# Reading an antibody interface on an Hpt domain

A glutamate juts from a helix of the target, ringed by hydrogen bonds from an antibody's heavy chain. It belongs to an Hpt domain-containing protein from a Gammaproteobacteria bacterium, in a mostly helical site that mixes charged and hydrophobic side chains.

Target sequence: MITDTSVVRISADLADLVPRYLNNRQSDLDAARQLLRDGDFYLLAGMAHRIRGSASSYGFVGLDVIAKAIERAAQQRDSADIEHHLQALERFLQNVEVAYV

Starting antibody Fv: VH: EVKLQESGPSLVKPSQTLSLTCSVTGDSIKSMYWSWIRQFPGNRLEYMGFVSASGRTEYNPSLKSRISITRDTSKNQYYLDLNSVTTEDTAVYYCANTSGIYWGQGTTVTVSS VL: DIELTQSPATLSVTPGNSVSISCRASQSIIDIFGRQRLFWYQQKSHESPRLLIKYATTLESGIPSRFSGSGSGTDFTLSINSVETEDLAVYFCQQNLSFPATFGGGTKLEIK

Computed backbone of the complex, before any changes:
């Protein structure tokens, strides 16, 4: 049985950093929800852009995809779409499992 | 040019449900987060809760089981229901967006026998 | 809830003079972007609140430059330079770092 969407393969060299990295993304989710309530689409797009960069570096492909969607929605000032993608971020963070390779 | 207007009864009897409408013009209700805020005699302001751009709600714990905020995107309106009111719910009720830039004019609601 | 304590409750001032209104938060209200999530509102008689200052120091569009905000952490100040008669109002601080957002008790500015 393979659960590719729920198990992320990350370099073992990063194992010591991953727990803190993911915890910081929970803080980002909370902050992004506040930025959306503020209507601060500029900072929201910037935050999403930075998450893309780090997600790509760690190999969190699913997170990178979600952050791209948030960034695009923020650039379009589409509040409901941003909220949908923030819900996807929340589910990702709740369910992510890491396998070190 | 976003404009908000509150409407509903000005007098409600104790134990009944206070129901208010906020009509929004100038933008889609789905574009922002929308809140209800009330102001008691003596000027104290209380944040009651909000409905998100996708329809999720969060409520002030002080009001928890008594409050409901809903919306109708086809009418571009959102609503406040406050159950089991007492005279302590007498206040001016405002609708506003969550950033505080847009406010309605306020509607005075008196709870009295 | 984060409590906001405003002082004084009432100010009386002659037009042309300057005033300061204090708001103290029960805990720090800085967000992860380094912004102080403190906002100032003006409410004239029979009107809804009007946003004056966002993020402690940023003047909202359309607000006269005689209004300014300062402070950080837990101590914040709204200043009005050269008060005008139209500034007769109640002034509120508000935080929105922690839900629910909360307001200070208000400061009534009277013009003599």

The structures here are modeled rather than measured, so read every effect on binding as a prediction. H: and L: mark the antibody's heavy and light chains, each numbered sequentially, while target residues have no prefix.

That glutamate is Glu83, and its initial partners are H:Tyr33 and the CDR-H2 loop. CDR-H3 meets Arg37 and Asp38, and the light chain reaches Asp38, Asp40 and a hydrophobic patch around Leu35. Each mutant is built from and compared with the current lead, beginning with the starting design.

## The heavy-chain loops

What does H:A53K do in CDR-H2?

Prediction: The mutant is predicted to bind much more weakly. H:Ala53 nestles against Ser79 and Ala80 while its backbone hydrogen-bonds to Glu83. The lysine version has no reliable pose, but a long, charged side chain plausibly lacks room so close to the helix.

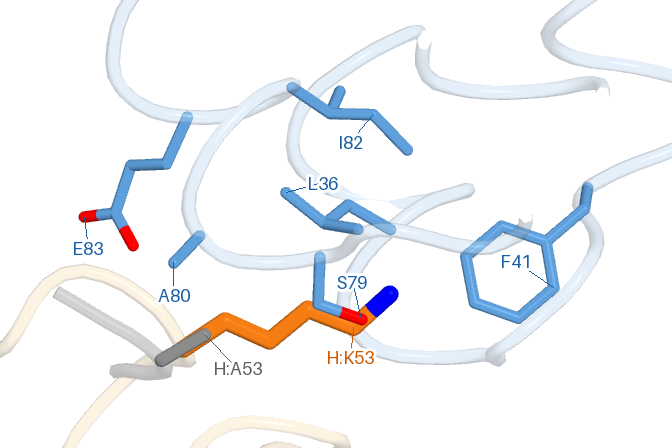
H:A53K is laid onto the earlier pose near Ser79, Ala80 and Glu83, with the old side chain gray, the new one orange and target residues blue. Only one of the repeated predictions is pictured each time, with dashes for its possible hydrogen bonds; only those that persist from model to model count as bonds in the text.

Does H:S99T make a difference in CDR-H3?

Prediction: Binding is predicted to stay about the same, and the current lead is kept. Serine and threonine both rest against Asp38, so the added methyl group appears to find nothing useful to do.

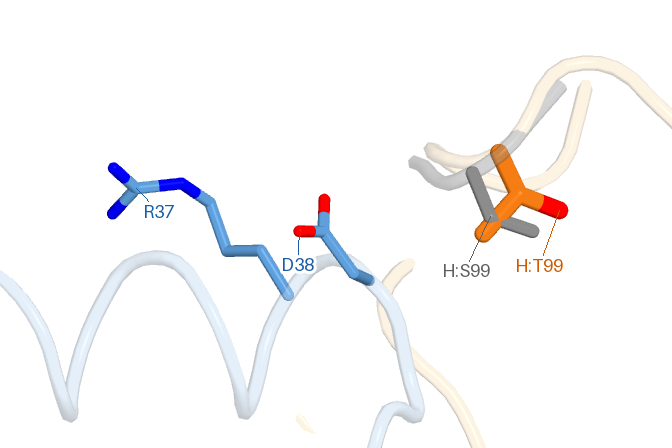
H:S99T is shown beside Arg37 and Asp38.

What happens when H:Y33V in CDR-H1 is paired with H:A53T?

Prediction: Together they are predicted to destabilize the complex severely. H:Tyr33 lies against Leu36 and Arg37 and hydrogen-bonds to Glu83. Valine shortens that reach, while threonine adds a branch where alanine fits against Ser79 and Ala80. The mutant cannot be placed with confidence, and either change could be responsible.

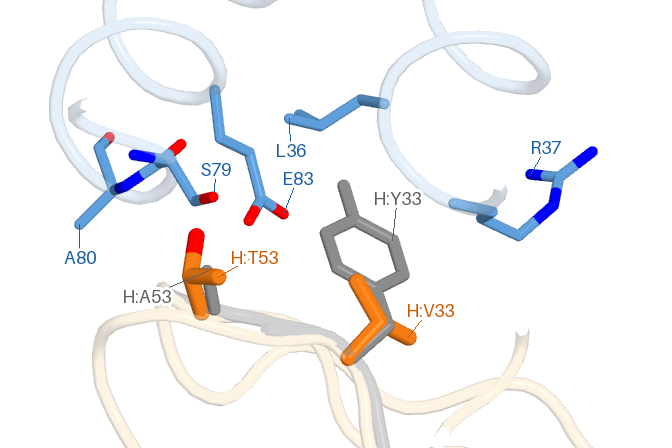
H:Y33V and H:A53T are overlaid on the earlier pose with Leu36, Arg37, Ser79, Ala80 and Glu83.

## Around Glu83 and Asp38

How does the combination of H:S54T and L:R37N fare?

Prediction: This pair is predicted to bind far more weakly. H:Ser54 hydrogen-bonds to Glu83 through both backbone and side chain, and L:Arg37 in CDR-L1 touches Gln34 and forms a salt bridge with Asp38. Neutral asparagine cannot make that bridge, but with simultaneous changes and no trustworthy pose, the cause stays open.

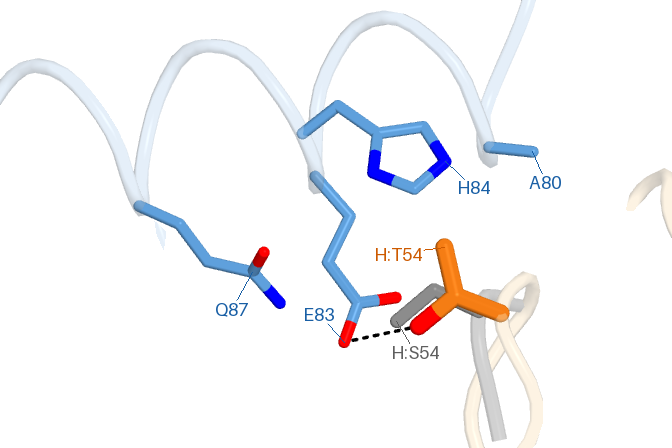
H:S54T appears with Ala80, Glu83, His84 and Gln87.

What about L:Y55E in CDR-L2?

Prediction: The change is predicted to destabilize the complex. L:Tyr55 hydrogen-bonds to Asp38. The glutamate's placement is uncertain, but a charged carboxylate cannot donate that bond and may be repelled by the aspartate.

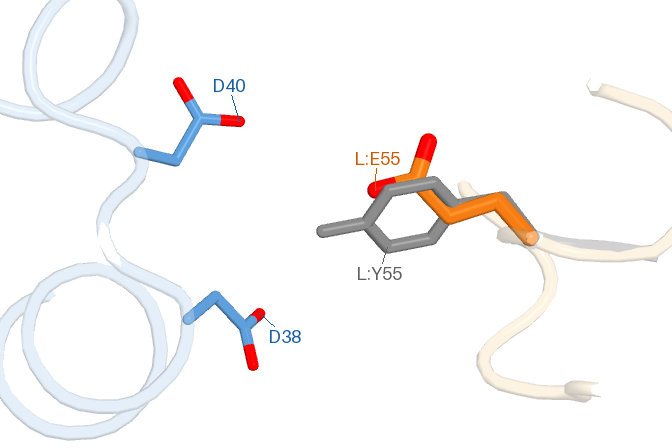
L:Y55E is drawn with Asp38 and Asp40.

What follows from making H:S31E and H:S52T together?

Prediction: The mutant is predicted to bind more tightly and becomes the current lead. H:Glu31 in CDR-H1 keeps the backbone hydrogen bond that serine makes to Ser79. H:Thr52 in CDR-H2 preserves the hydrogen bond to Glu83 and now also presses against that residue. Keeping a hydroxyl while adding a methyl group may improve the fit, though neither change is tested alone.

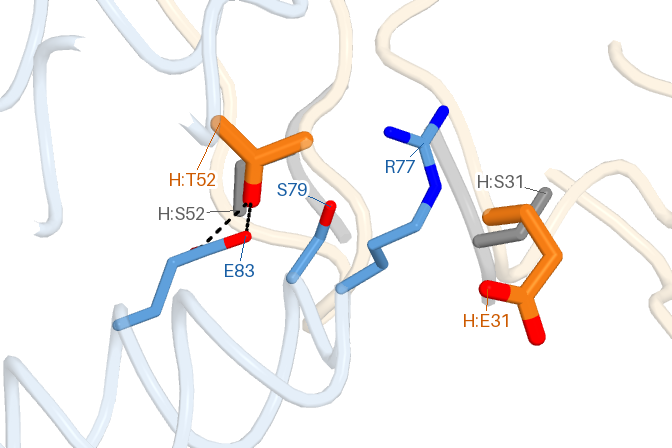
H:S31E and H:S52T are shown with Arg77, Ser79 and Glu83.

## The hydrophobic patch and the acidic side chains

How does CDR-L1 respond to L:F33P?

Prediction: With proline, the antibody is predicted to bind much more weakly. In the current lead, L:Phe33 covers Ala31, Leu35, Leu43 and Met47, a nonpolar surface suited to a broad ring. No dependable pose emerges for the mutant. Proline probably covers too little of the patch and may also distort the loop.

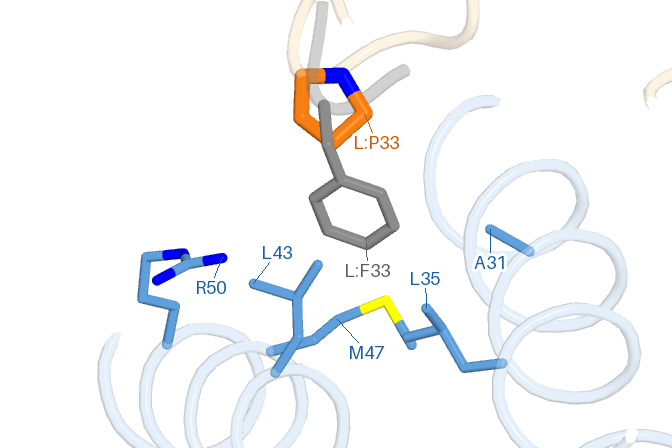
L:F33P is superimposed on the earlier pose near Ala31, Leu35, Leu43 and Met47.

Back in CDR-H2, what is the effect of H:S54Y?

Prediction: It is predicted to destabilize the complex greatly. The serine's side-chain and backbone hydrogen bonds hold it close to Glu83. The mutant's arrangement is unresolved, but a long, rigid aromatic side chain may be the wrong shape for this spot.

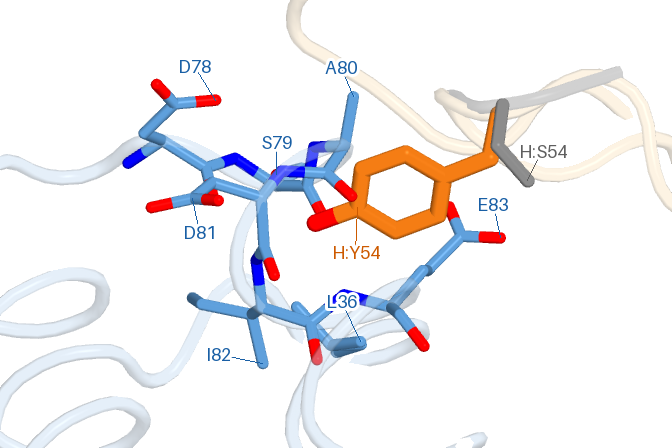
H:S54Y is laid onto the earlier pose beside Leu36 and the stretch from Asp78 to Glu83.

What does L:Y55T do?

Prediction: This mutant is predicted to bind more weakly. The hydrogen bond to Asp38 disappears, and threonine makes no lasting contact with the target. Elsewhere, H:Tyr33 loses its packing against Glu83. Taken with the glutamate result, this suggests that the position needs a hydrogen-bond donor with enough reach.

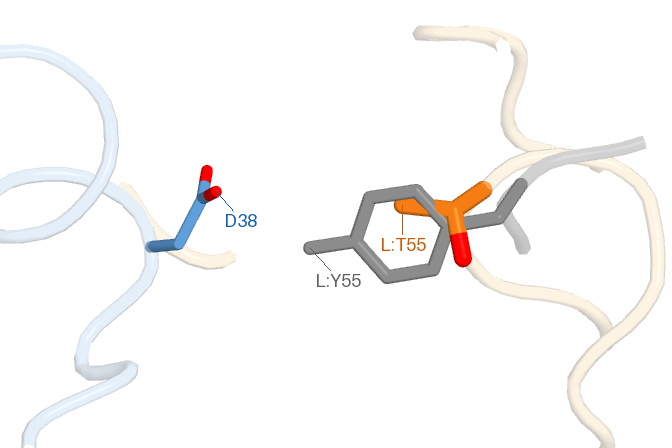
L:Y55T is shown with Asp38.

## Along the Leu35 to Arg37 stretch

What comes of H:Y33L?

Prediction: Leucine is predicted to stabilize the complex, and it joins the current lead. It keeps the contact with Leu36 but gives up tyrosine's contacts with Arg37 and Glu83. Hydrogen bonds to Glu83 also vanish from H:Thr52 and the backbones of H:Ala53 and H:Ser54.

In exchange, the H:Lys30 backbone bonds to Ser79, and H:Glu31 settles against Phe41 and Arg77. The smaller side chain may let CDR-H1 sit more favorably, although the contacts alone do not explain why the gains outweigh the losses.

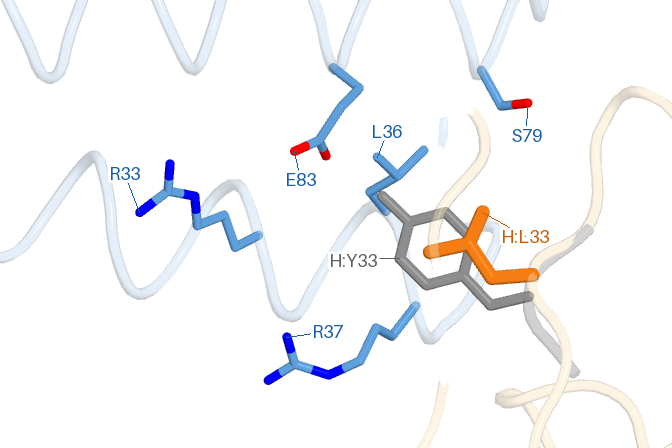
H:Y33L appears among Arg33, Leu36, Arg37, Ser79 and Glu83.

How does H:F50W play out in CDR-H2?

Prediction: The tryptophan version is predicted to bind more weakly. Either ring leans on Arg37, so the larger one gains no new partner. Meanwhile, H:Arg56 loses the salt bridge it makes with Glu83 in the current lead, suggesting that the extra bulk disturbs its neighbors.

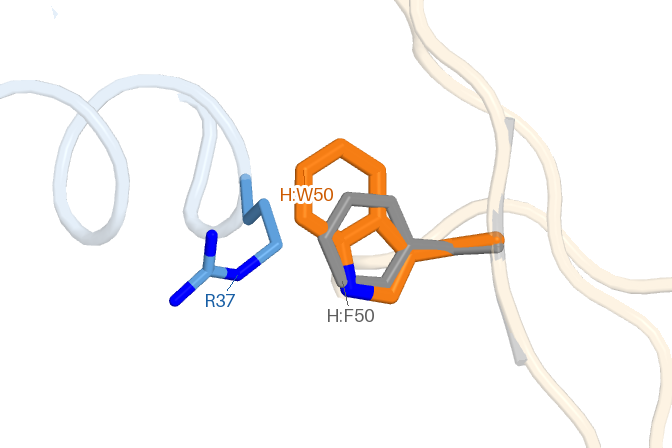
H:F50W is drawn next to Arg37.

What happens with L:F33M?

Prediction: The swap is predicted to destabilize the complex markedly. Methionine is hydrophobic, yet the mutant yields no convincing pose to compare with phenylalanine's hold on Ala31, Leu35, Leu43 and Met47. Since proline also fares badly, the patch seems to favor the ring's broad, flat shape as well as its nonpolar character.

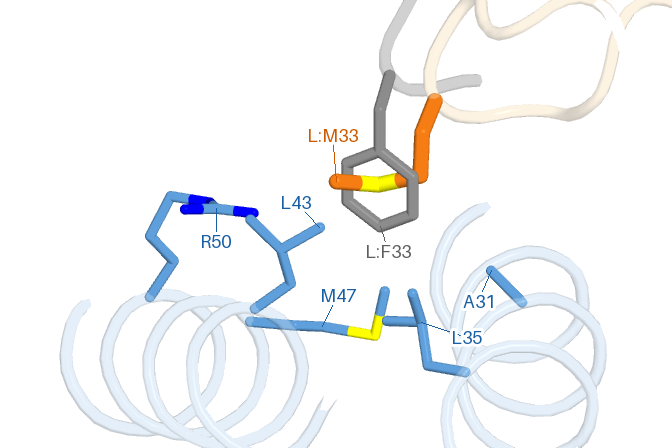
L:F33M is overlaid on the earlier pose with Ala31, Leu35, Leu43 and Met47.

And H:L33F, in the heavy chain?

Prediction: The antibody is predicted to bind more weakly. Phenylalanine reaches Arg37 as well as Leu36, and hydrogen bonds return from H:Glu31 to Ser79 and from H:Thr52 and the H:Ser54 backbone to Glu83. However, H:Lys30 lets go of Ser79, and H:Glu31 loses its packing with Phe41 and Arg77. This resembles the tyrosine arrangement, supporting the idea that a ring here keeps CDR-H1 from its more favorable position.

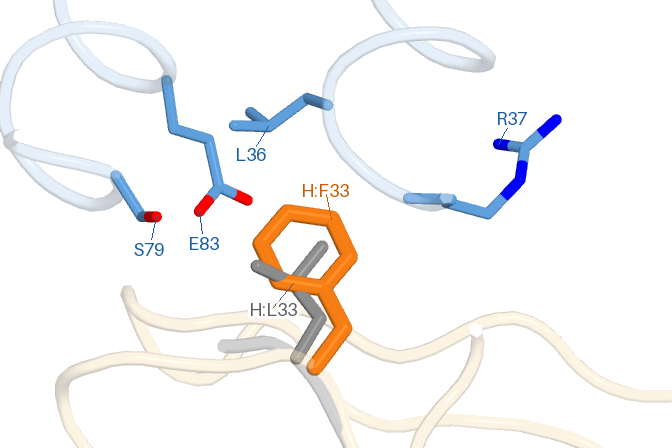
H:L33F is shown with Leu36, Arg37, Ser79 and Glu83.

## The edges of the site

What does H:S54L do beside the Glu83 helix?

Prediction: This mutant is predicted to bind more tightly and takes over as the current lead. Before the change, H:Ser54 hydrogen-bonds to Gln87. Leucine instead lies across Ala80, Glu83 and His84, with its backbone bonded to Glu83. H:Thr52 and the H:Ala53 backbone regain their bonds to Glu83 too.

Leucine may fit the helix surface in a way that tyrosine's ring or threonine's short branch cannot. The comparison is imperfect, since those mutants come from earlier leads and threonine arrives with another change.

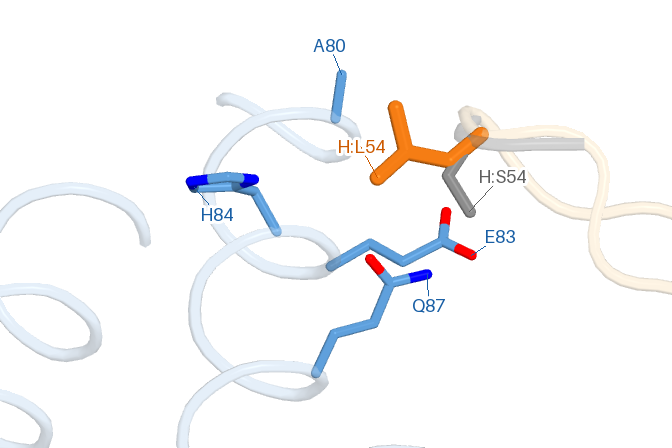
H:S54L is drawn with Ala80, Glu83, His84 and Gln87.

What results from combining H:E31V with L:I32D?

Prediction: The pair is predicted to destabilize the complex substantially. H:Glu31 contacts Phe41 and Arg77 and forms a salt bridge with the latter. Valine makes only a backbone hydrogen bond to Ser79, and H:Lys30 loses its own. In CDR-L1, L:Ile32 rests on Ala31, whereas aspartate merely grazes Ser27 and Ala31. Both the lost charge pairing and the lost nonpolar contact could matter, and their effects cannot be separated.

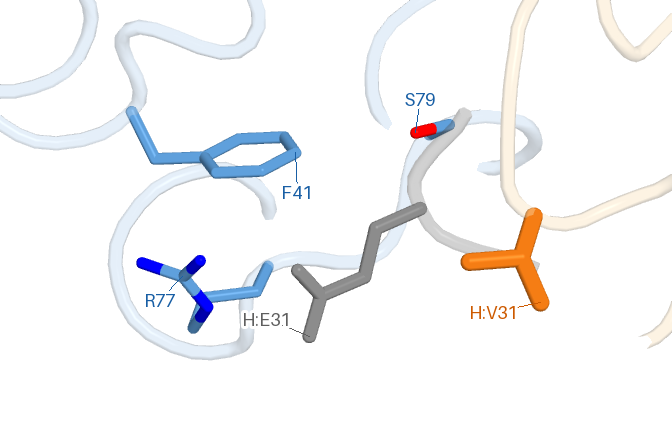
H:E31V appears with Phe41, Arg77 and Ser79.

## What this target wants

The best design carries H:S31E, H:Y33L, H:S52T and H:S54L. It is predicted to bind much more tightly than the start, with moderate confidence in the modeled interface.

Final sequence: VH: EVKLQESGPSLVKPSQTLSLTCSVTGDSIKEMLWSWIRQFPGNRLEYMGFVTALGRTEYNPSLKSRISITRDTSKNQYYLDLNSVTTEDTAVYYCANTSGIYWGQGTTVTVSS VL: DIELTQSPATLSVTPGNSVSISCRASQSIIDIFGRQRLFWYQQKSHESPRLLIKYATTLESGIPSRFSGSGSGTDFTLSINSVETEDLAVYFCQQNLSFPATFGGGTKLEIK

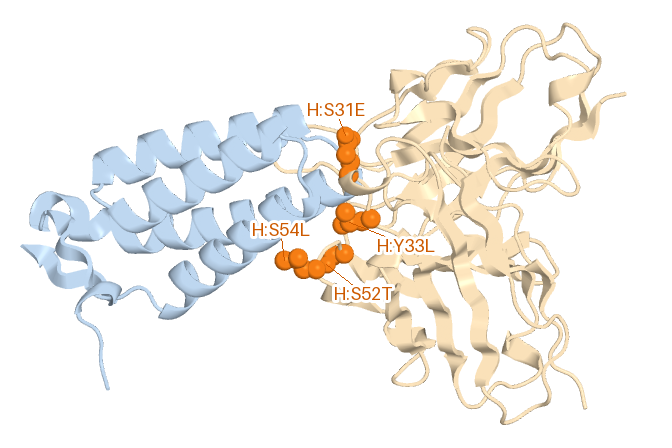
The whole final complex shows the target in pale blue, the antibody in pale orange and side chains that differ from the start as orange spheres.

Around Glu83, the predictions favor a CDR-H2 that combines hydrogen bonds with close packing: a hydroxyl from H:Thr52, a small H:Ala53 and an aliphatic H:Leu54. In CDR-H1, they favor H:Leu33 over an aromatic ring against Leu36, with acidic H:Glu31 facing Arg77. The target's Arg37 is met by H:Phe50 and CDR-H3, where serine or threonine serves about equally at H:99.

On the light chain, the predictions favor the original residues: aromatic L:Phe33 and nonpolar L:Ile32 on the hydrophobic patch, with basic L:Arg35 and L:Arg37 and the long donor L:Tyr55 around Asp38. Support for the arginines and isoleucine rests on modeled contacts or paired changes.

The predictions argue against lysine at H:53, tyrosine at H:54, tryptophan at H:50, an acidic or short side chain at L:55, and giving up the aromatic ring at L:33.